# Shaping a nanobody against an actinomycete response regulator

The target was a response regulator transcription factor from Actinomycetes, possibly just one domain of it.

Target sequence: PGAALTARELEVLALVAEGRTNDEIAHELFLSRATVKTHLVHVYDKLGAPSRTAAVAEARRRGLLRG

Starting nanobody: QVQLVESGGGLVQAGDSLRLSCAASGRTFSRYDMGWFRQALGKEREFVAVIRGGSGSTYYTDSVKGRFTISRDNAKNTVYLQMNSLKPEDTAVYYCARGPPNVNVGARQKETYFYWGQGTQVTVSS

A model of the two together, with the target as the first chain:
Amino acid sequence: PGAALTARELEVLALVAEGRTNDEIAHELFLSRATVKTHLVHVYDKLGAPSRTAAVAEARRRGLLRG
Amino acid sequence: QVQLVESGGGLVQAGDSLRLSCAASGRTFSRYDMGWFRQALGKEREFVAVIRGGSGSTYYTDSVKGRFTISRDNAKNTVYLQMNSLKPEDTAVYYCARGPPNVNVGARQKETYFYWGQGTQVTVSS
Repeated sequence: PGAALTARELEVLALVAEGRTNDEIAHELFLSRATVKTHLVHVYDKLGAPSRTAAVAEARRRGLLRG
Repeated sequence: QVQLVESGGGLVQAGDSLRLSCAASGRTFSRYDMGWFRQALGKEREFVAVIRGGSGSTYYTDSVKGRFTISRDNAKNTVYLQMNSLKPEDTAVYYCARGPPNVNVGARQKETYFYWGQGTQVTVSS
């Protein structure tokens, strides 16, 4: 609860906020799709967010992401 | 794979200039924040400068403002650090780092950066 995002988790979240799919993120970062999903589960947990959309909204509310 | 390779370090005298280069591989270079950090012997790696993806806004640690300039060449996937009026206290290994796009806070914190180069030594003698 409230733990800081790791550099990798922040990177994945930033790409989600740009509207990238998990497959696109995996391609961009040279990761498997499964690895991207694992990072997002950790992001959702750390932000207390139940969904992808909620995670982005929460990150913006906290000032982690621009725009 | 994302790889970062620094070059341009060396031994110089106080007052001299050096330009560091960092060649980056990977996709969509222009989107990512690029930073320079340095680590003096026995000290923690510290923030020097960052150039933001997209906007190209730059930020510097106070001790280098007015002396160092970060820039990027997106066509060459390269970021530069022009270091003027070098001082002995600038002696350090300088590291290039790539951060995520669109990060509002933490661009000055080493914990934000996942990708790092191997470093290039800069030694400034008095």

The site combined helical residues between Ala7 and Leu29 with the loop residues Arg20, Phe30 and Gly63 to Arg66. Numbering runs sequentially along each chain, without an antibody scheme. All structures and binding outcomes were computed predictions, not measurements.

Each design was built on the best so far, called the reference; swapped residues are always the binder's. The first reference, the starting nanobody, could not be placed reliably on the target.

## Arginine 52 to leucine and proline 101 to alanine

Relative to the reference, predicted binding improved. A defined complex emerged, with Leu52 in CDR2 against target Arg66 and Ala101 in CDR3 grazing target Ala14. Removing a positive charge near Arg66 plausibly helped, though neither swap was tested alone. Both were kept.

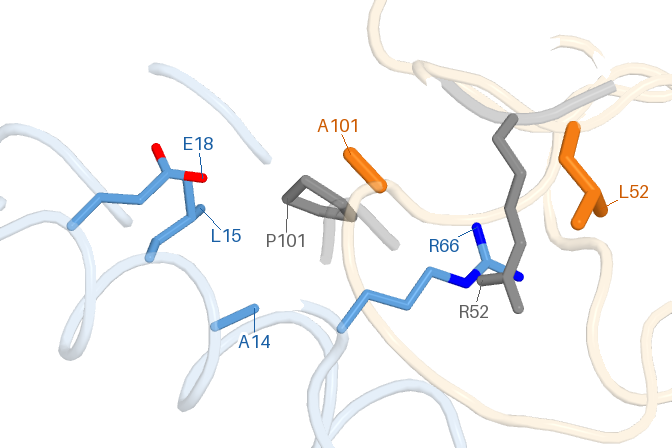
Arginine 52 to leucine and proline 101 to alanine, with old side chains gray, new ones orange, and target Ala14, Leu15, Glu18 and Arg66 blue. Dashes in these pictures mark polar contacts in a single prediction; the text follows the consensus of the predictions, so the two can differ.

## Asparagine 102 to valine and phenylalanine 114 to isoleucine

The modelled consequence of these CDR3 swaps was a loss of binding, and both were dropped. Asn102 had hydrogen-bonded to target Glu18 and, through its backbone, to Arg66; Phe114 had rested on target Ala7 and Arg8. The variant had no dependable pose, leaving the responsible swap unclear.

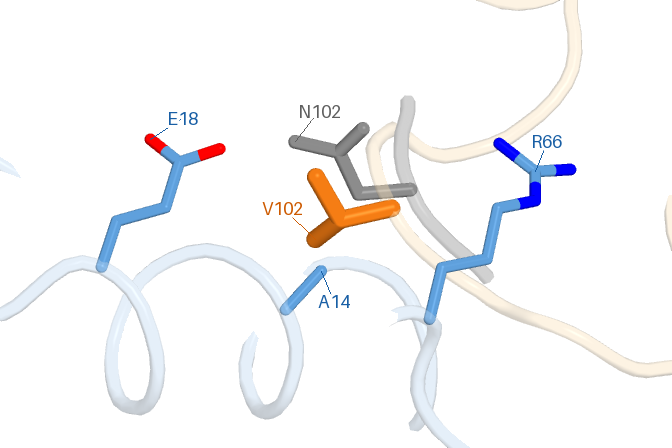
Asparagine 102 to valine, near target Ala14, Glu18 and Arg66.

## Asparagine 104 to valine

Predicted affinity declined sharply, and the swap was discarded. Asn104 in CDR3 had hydrogen-bonded to the backbone of target Gly63 and Leu64, and to Arg66. With valine, no convincing complex formed, suggesting that the amide helped fasten CDR3 to this loop.

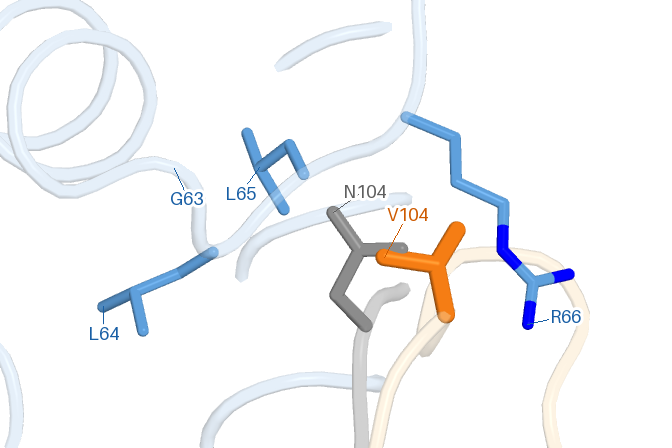
Asparagine 104 to valine, overlaid on the earlier pose beside target Gly63 to Arg66.

## Threonine 28 to arginine and alanine 101 to proline

This pair was predicted to make the binder superior to the reference, and was kept. In CDR1, Thr28 had only brushed target Glu28, whereas arginine formed salt bridges with Glu18 and Glu28, despite the target's like-charged Arg20 nearby. The restored Pro101 lay against target Ala14 and Glu18. Binder Arg98 also gained a salt bridge to Glu11, while Asn104 lost its hydrogen bond to Arg66. Charge matching and a stiffer CDR3 may both have contributed.

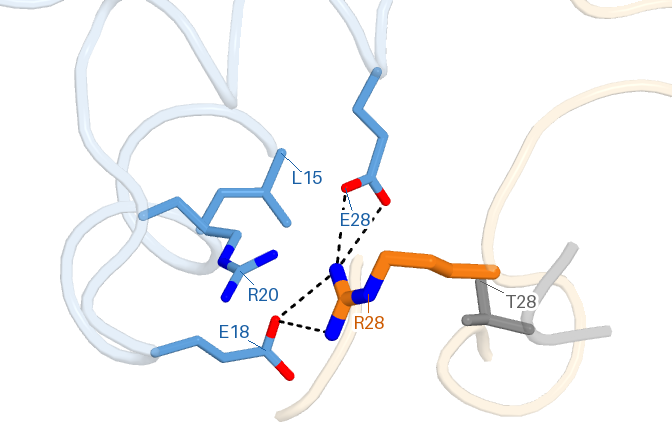
Threonine 28 to arginine, among target Leu15, Glu18, Arg20 and Glu28.

## Arginine 27 to tyrosine and phenylalanine 114 to isoleucine

In the model, this variant engaged the target more strongly and became the reference. Tyr27 in CDR1 retained arginine's contacts with target His27 and Glu28 and added Phe30. Ile114 spread over target Ala7, Arg8 and Glu11, where phenylalanine had by now reached only Arg8. Broader packing apparently outweighed the contacts that binder Pro101 and Asn102 lost with Glu18.

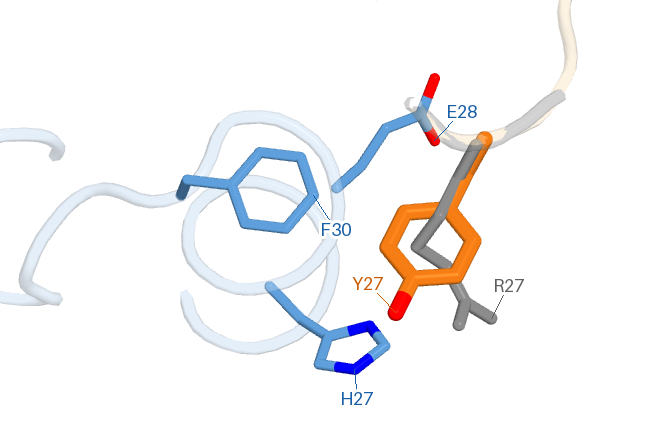
Arginine 27 to tyrosine, beside target His27, Glu28 and Phe30.

## Tyrosine 115 to phenylalanine

This swap seemed to hurt predicted binding badly, and was dropped. Tyr115 in CDR3 had hydrogen-bonded to target Arg8 and Glu11 and leaned on Glu11; phenylalanine hardly reached either. Only a hydroxyl separates the two, so it probably anchored the ring between these charged residues.

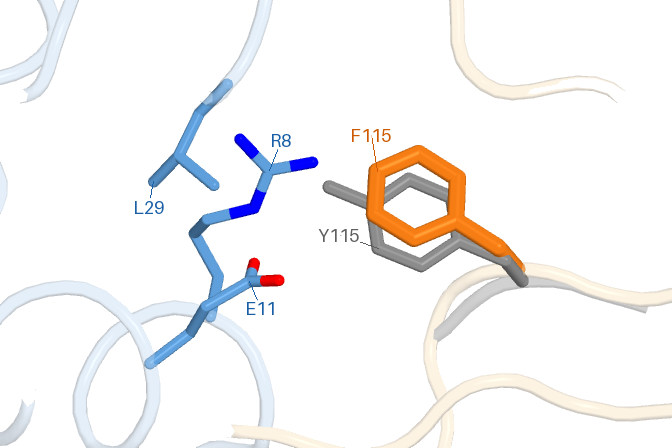
Tyrosine 115 to phenylalanine, with target Arg8, Glu11 and Leu29.

## Tyrosine 27 to phenylalanine and valine 103 to tyrosine

Computed binding deteriorated steeply, so neither swap was retained. Tyr27 had covered target His27, Glu28 and Phe30, while Val103 in CDR3 had sat on target Leu10, its backbone bonded to Arg66. No reliable pose remained. Tyrosine may have been too bulky at 103, but the missing hydroxyl at 27 could also have mattered.

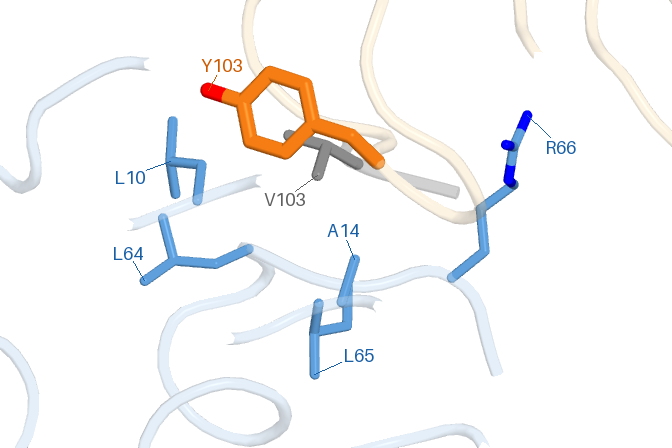
Valine 103 to tyrosine, near target Leu10, Ala14 and Leu64 to Arg66.

## Proline 100 to alanine

The result was a predicted loss of binding, and proline stayed. Pro100 in CDR3 had contacted target Leu10 and Glu11; alanine reached only Glu11. The ring presumably supplied both nonpolar surface and backbone rigidity.

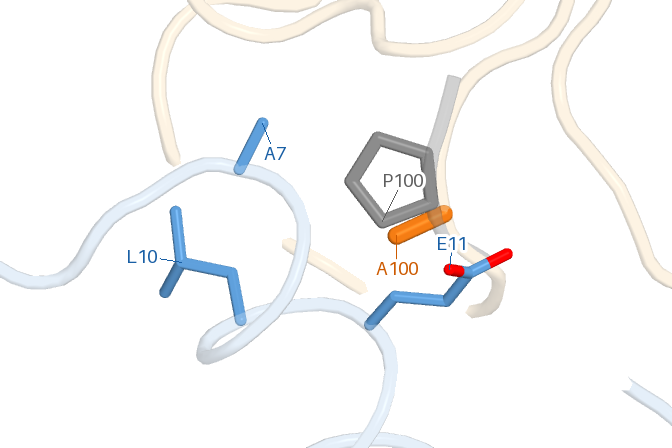
Proline 100 to alanine, beside target Ala7, Leu10 and Glu11.

## Proline 101 to lysine and valine 103 to isoleucine

Expected affinity fell far below the reference, and both swaps were discarded. Pro101 had nestled against target Glu11, Ala14 and Leu15, and Val103 against Leu10. The variant could not be placed with confidence. Either larger side chain might have crowded this mostly nonpolar surface.

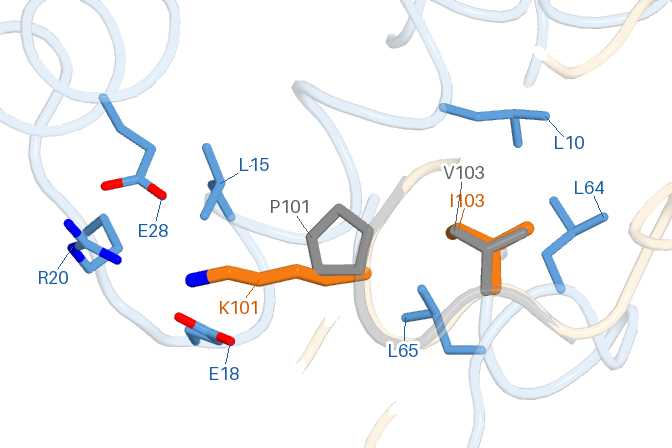
Proline 101 to lysine and valine 103 to isoleucine, with target residues including Leu10, Leu15 and Glu18.

## Asparagine 102 to serine and asparagine 104 to isoleucine

These swaps left the binder inferior in the prediction, and were dropped. Of Asn102's packing and hydrogen bonds with target Arg66, serine retained only a backbone bond. Ile104 gave up the bonds to target Gly63 and Leu64, settling on Leu10 and Ala14 with a backbone bond to Arg66. Binder Val103 shifted too, suggesting a rearranged CDR3 whose new nonpolar contacts did not compensate.

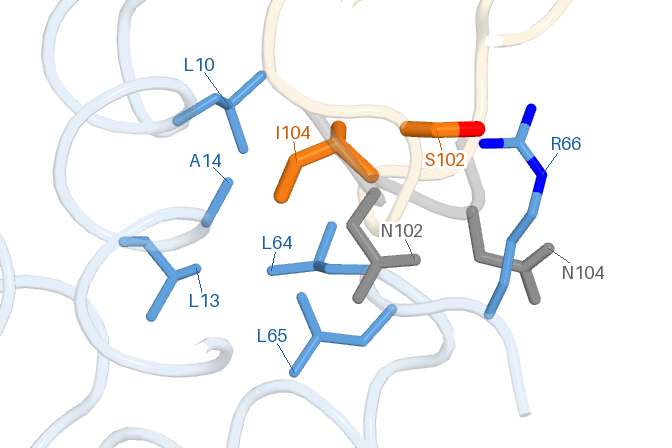
Asparagine 102 to serine and asparagine 104 to isoleucine, with the old binder overlaid on the new pose near target Leu10, Ala14 and Arg66.

## Tyrosine 32 to histidine and valine 105 to tryptophan

This variant was modelled as engaging the target much less strongly, and was set aside. Tyr32 in CDR1 had lain against target Glu11 and Glu28, hydrogen-bonding to the latter; Val105 in CDR3 had touched target Leu10 and Leu64. No credible pose survived. Histidine may have been too short, or tryptophan too large.

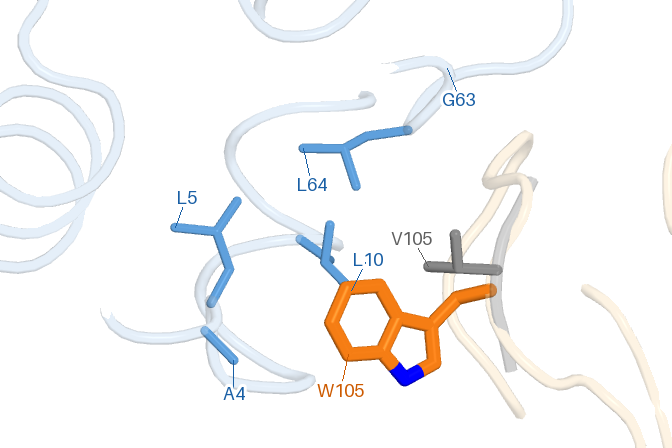
Valine 105 to tryptophan, with target residues including Leu10, Gly63 and Leu64.

## Proline 100 to alanine and asparagine 104 to leucine

The pair appeared to hurt computed binding, and was not kept. Ala100 again lost target Leu10. Leu104 stayed along the target loop and preserved the backbone bond with Leu64, but lacked the amide's bond to Gly63. Since Ala100 alone had been unfavorable, leucine's share was uncertain.

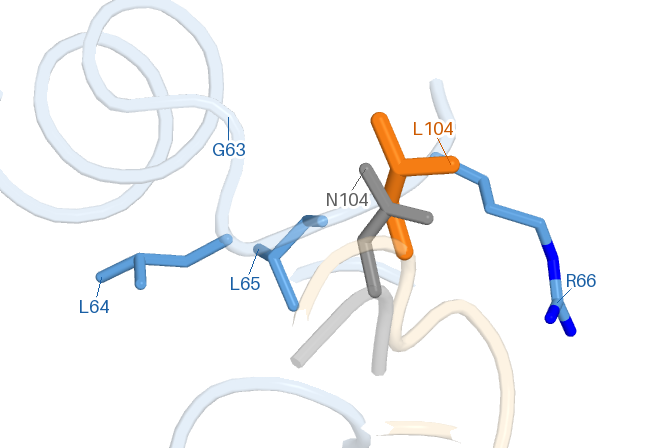
Asparagine 104 to leucine, along target Gly63 to Arg66.

## Leucine 52 to lysine

Predicted binding deteriorated, so leucine remained. It had packed against target Arg66, which lysine only skimmed. Arg66 also lost its salt bridge with binder Asp33 and its bond to the Val103 backbone. Charge repulsion was a likely cause, consistent with the earlier gain when Arg52 was replaced.

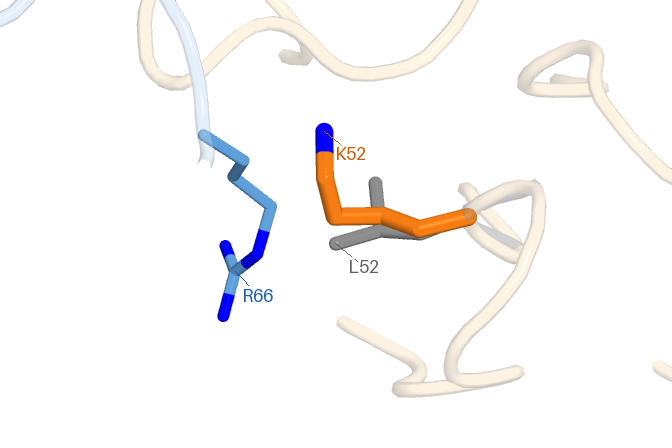
Leucine 52 to lysine, beside target Arg66.

## Alanine 107 to isoleucine

This CDR3 swap brought a predicted gain and was carried forward. Alanine had made no persistent contact, and isoleucine just reached target Arg66. Elsewhere, binder Arg28 gained packing against target Arg20, while Asn104 lost packing against Leu64. These small shifts did not clearly explain the gain.

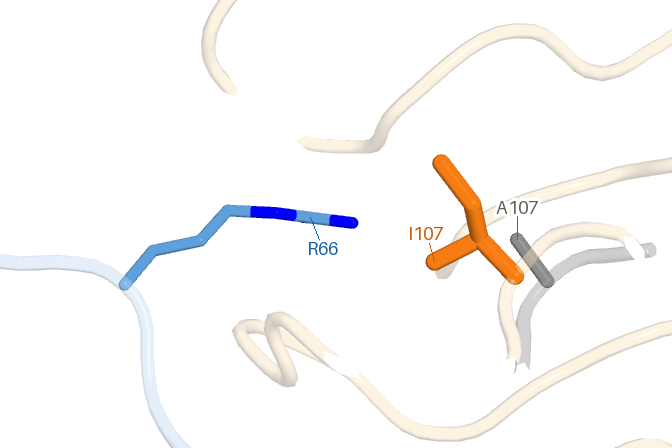
Alanine 107 to isoleucine, near target Arg66.

## Glycine 53 to asparagine

Modelled affinity declined sharply, and glycine was retained. Both residues made only glancing contact with target Arg66 from CDR2. Farther away, binder Val2 lost target Phe30, Tyr27 lost His27 and Glu28, and binder Arg31 approached the like-charged Arg20. Local contacts offered no explanation; perhaps the loop needed glycine's conformational freedom.

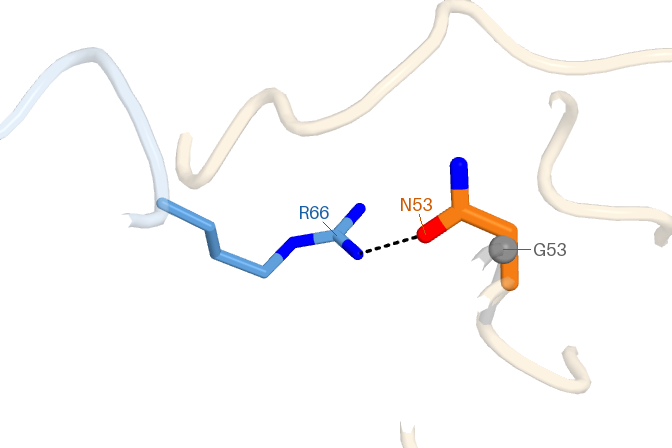
Glycine 53 to asparagine, near target Arg66.

## Aspartate 33 to glutamate and leucine 52 to alanine

Together these were predicted to make the binder far inferior, and were discarded. Asp33 in CDR1 had formed a salt bridge with target Arg66 while Leu52 packed against it. The variant lacked a trustworthy pose. Lengthening the acid or trimming the leucine could each have loosened that hold.

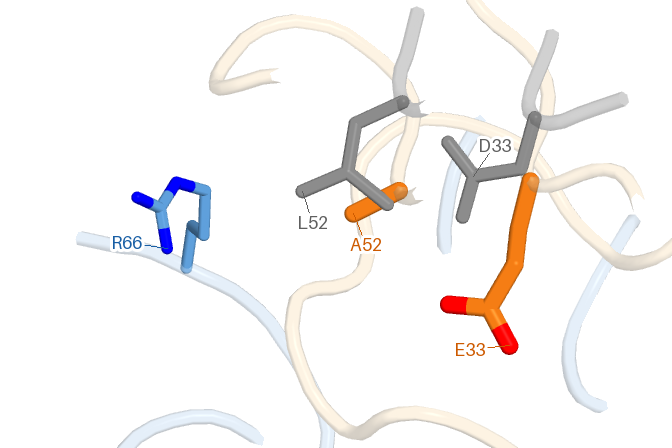
Aspartate 33 to glutamate and leucine 52 to alanine, around target Arg66.

## Arginine 28 to asparagine and tyrosine 32 to leucine

The computed variant engaged the target far less strongly, and neither swap was kept. Arg28 had bridged target Glu18 and Glu28, and Tyr32 had hydrogen-bonded to Glu28. No well-defined complex remained, plausibly because that acidic patch lost both partners at once.

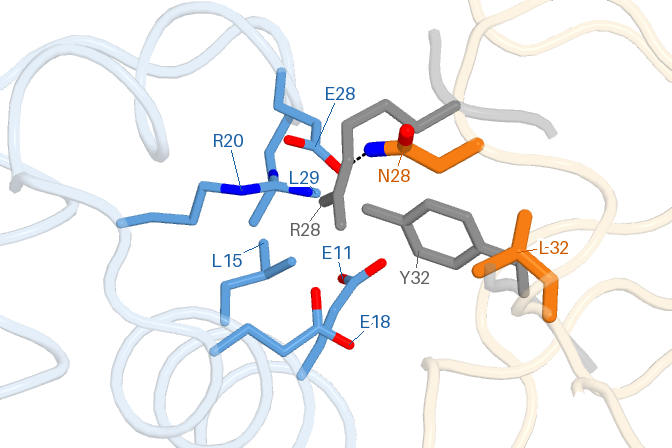
Arginine 28 to asparagine and tyrosine 32 to leucine, with target residues including Glu18, Arg20 and Glu28.

## What the predictions favored

The best design carried Tyr27, Arg28, Leu52, Ile107 and Ile114 as its changes from the start. It had a confidently modelled interface and far better predicted binding.

Final sequence: QVQLVESGGGLVQAGDSLRLSCAASGYRFSRYDMGWFRQALGKEREFVAVILGGSGSTYYTDSVKGRFTISRDNAKNTVYLQMNSLKPEDTAVYYCARGPPNVNVGIRQKETYIYWGQGTQVTVSS

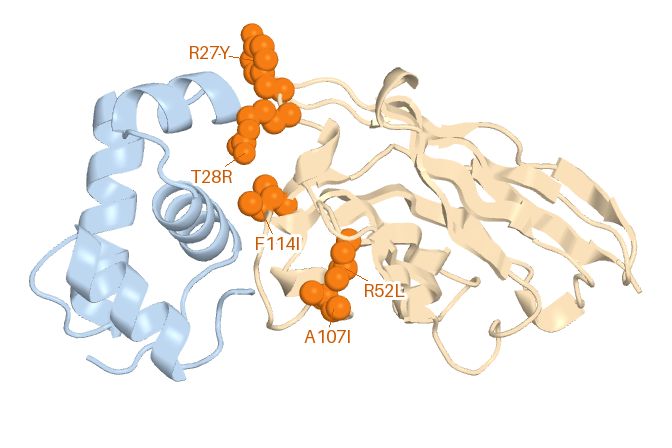
The whole final complex, with the target pale blue, the binder pale orange and the changed side chains as orange spheres.

The predictions favored basic and hydrogen-bonding side chains facing the target's glutamates: binder Arg28, Arg31 and Tyr32 at Glu18 and Glu28, and Arg98 and Tyr115 at Glu11. Target Arg66 was best met by an acid at binder position 33 and leucine at 52, with Asn102 and Asn104 bonding to the loop's backbone. Compact Pro100, Pro101, Val103 and Val105 suited the helical surface around target Leu10 and Ala14, while binder Tyr27 and Ile114 packed at the edges.

The clearest things to avoid, from single swaps, were a positive charge at binder position 52, replacing Gly53 or Pro100, and removing the amide at 104 or the hydroxyl at 115. Larger side chains at 101, 103 and 105 also looked unfavorable, though they were tried only in pairs.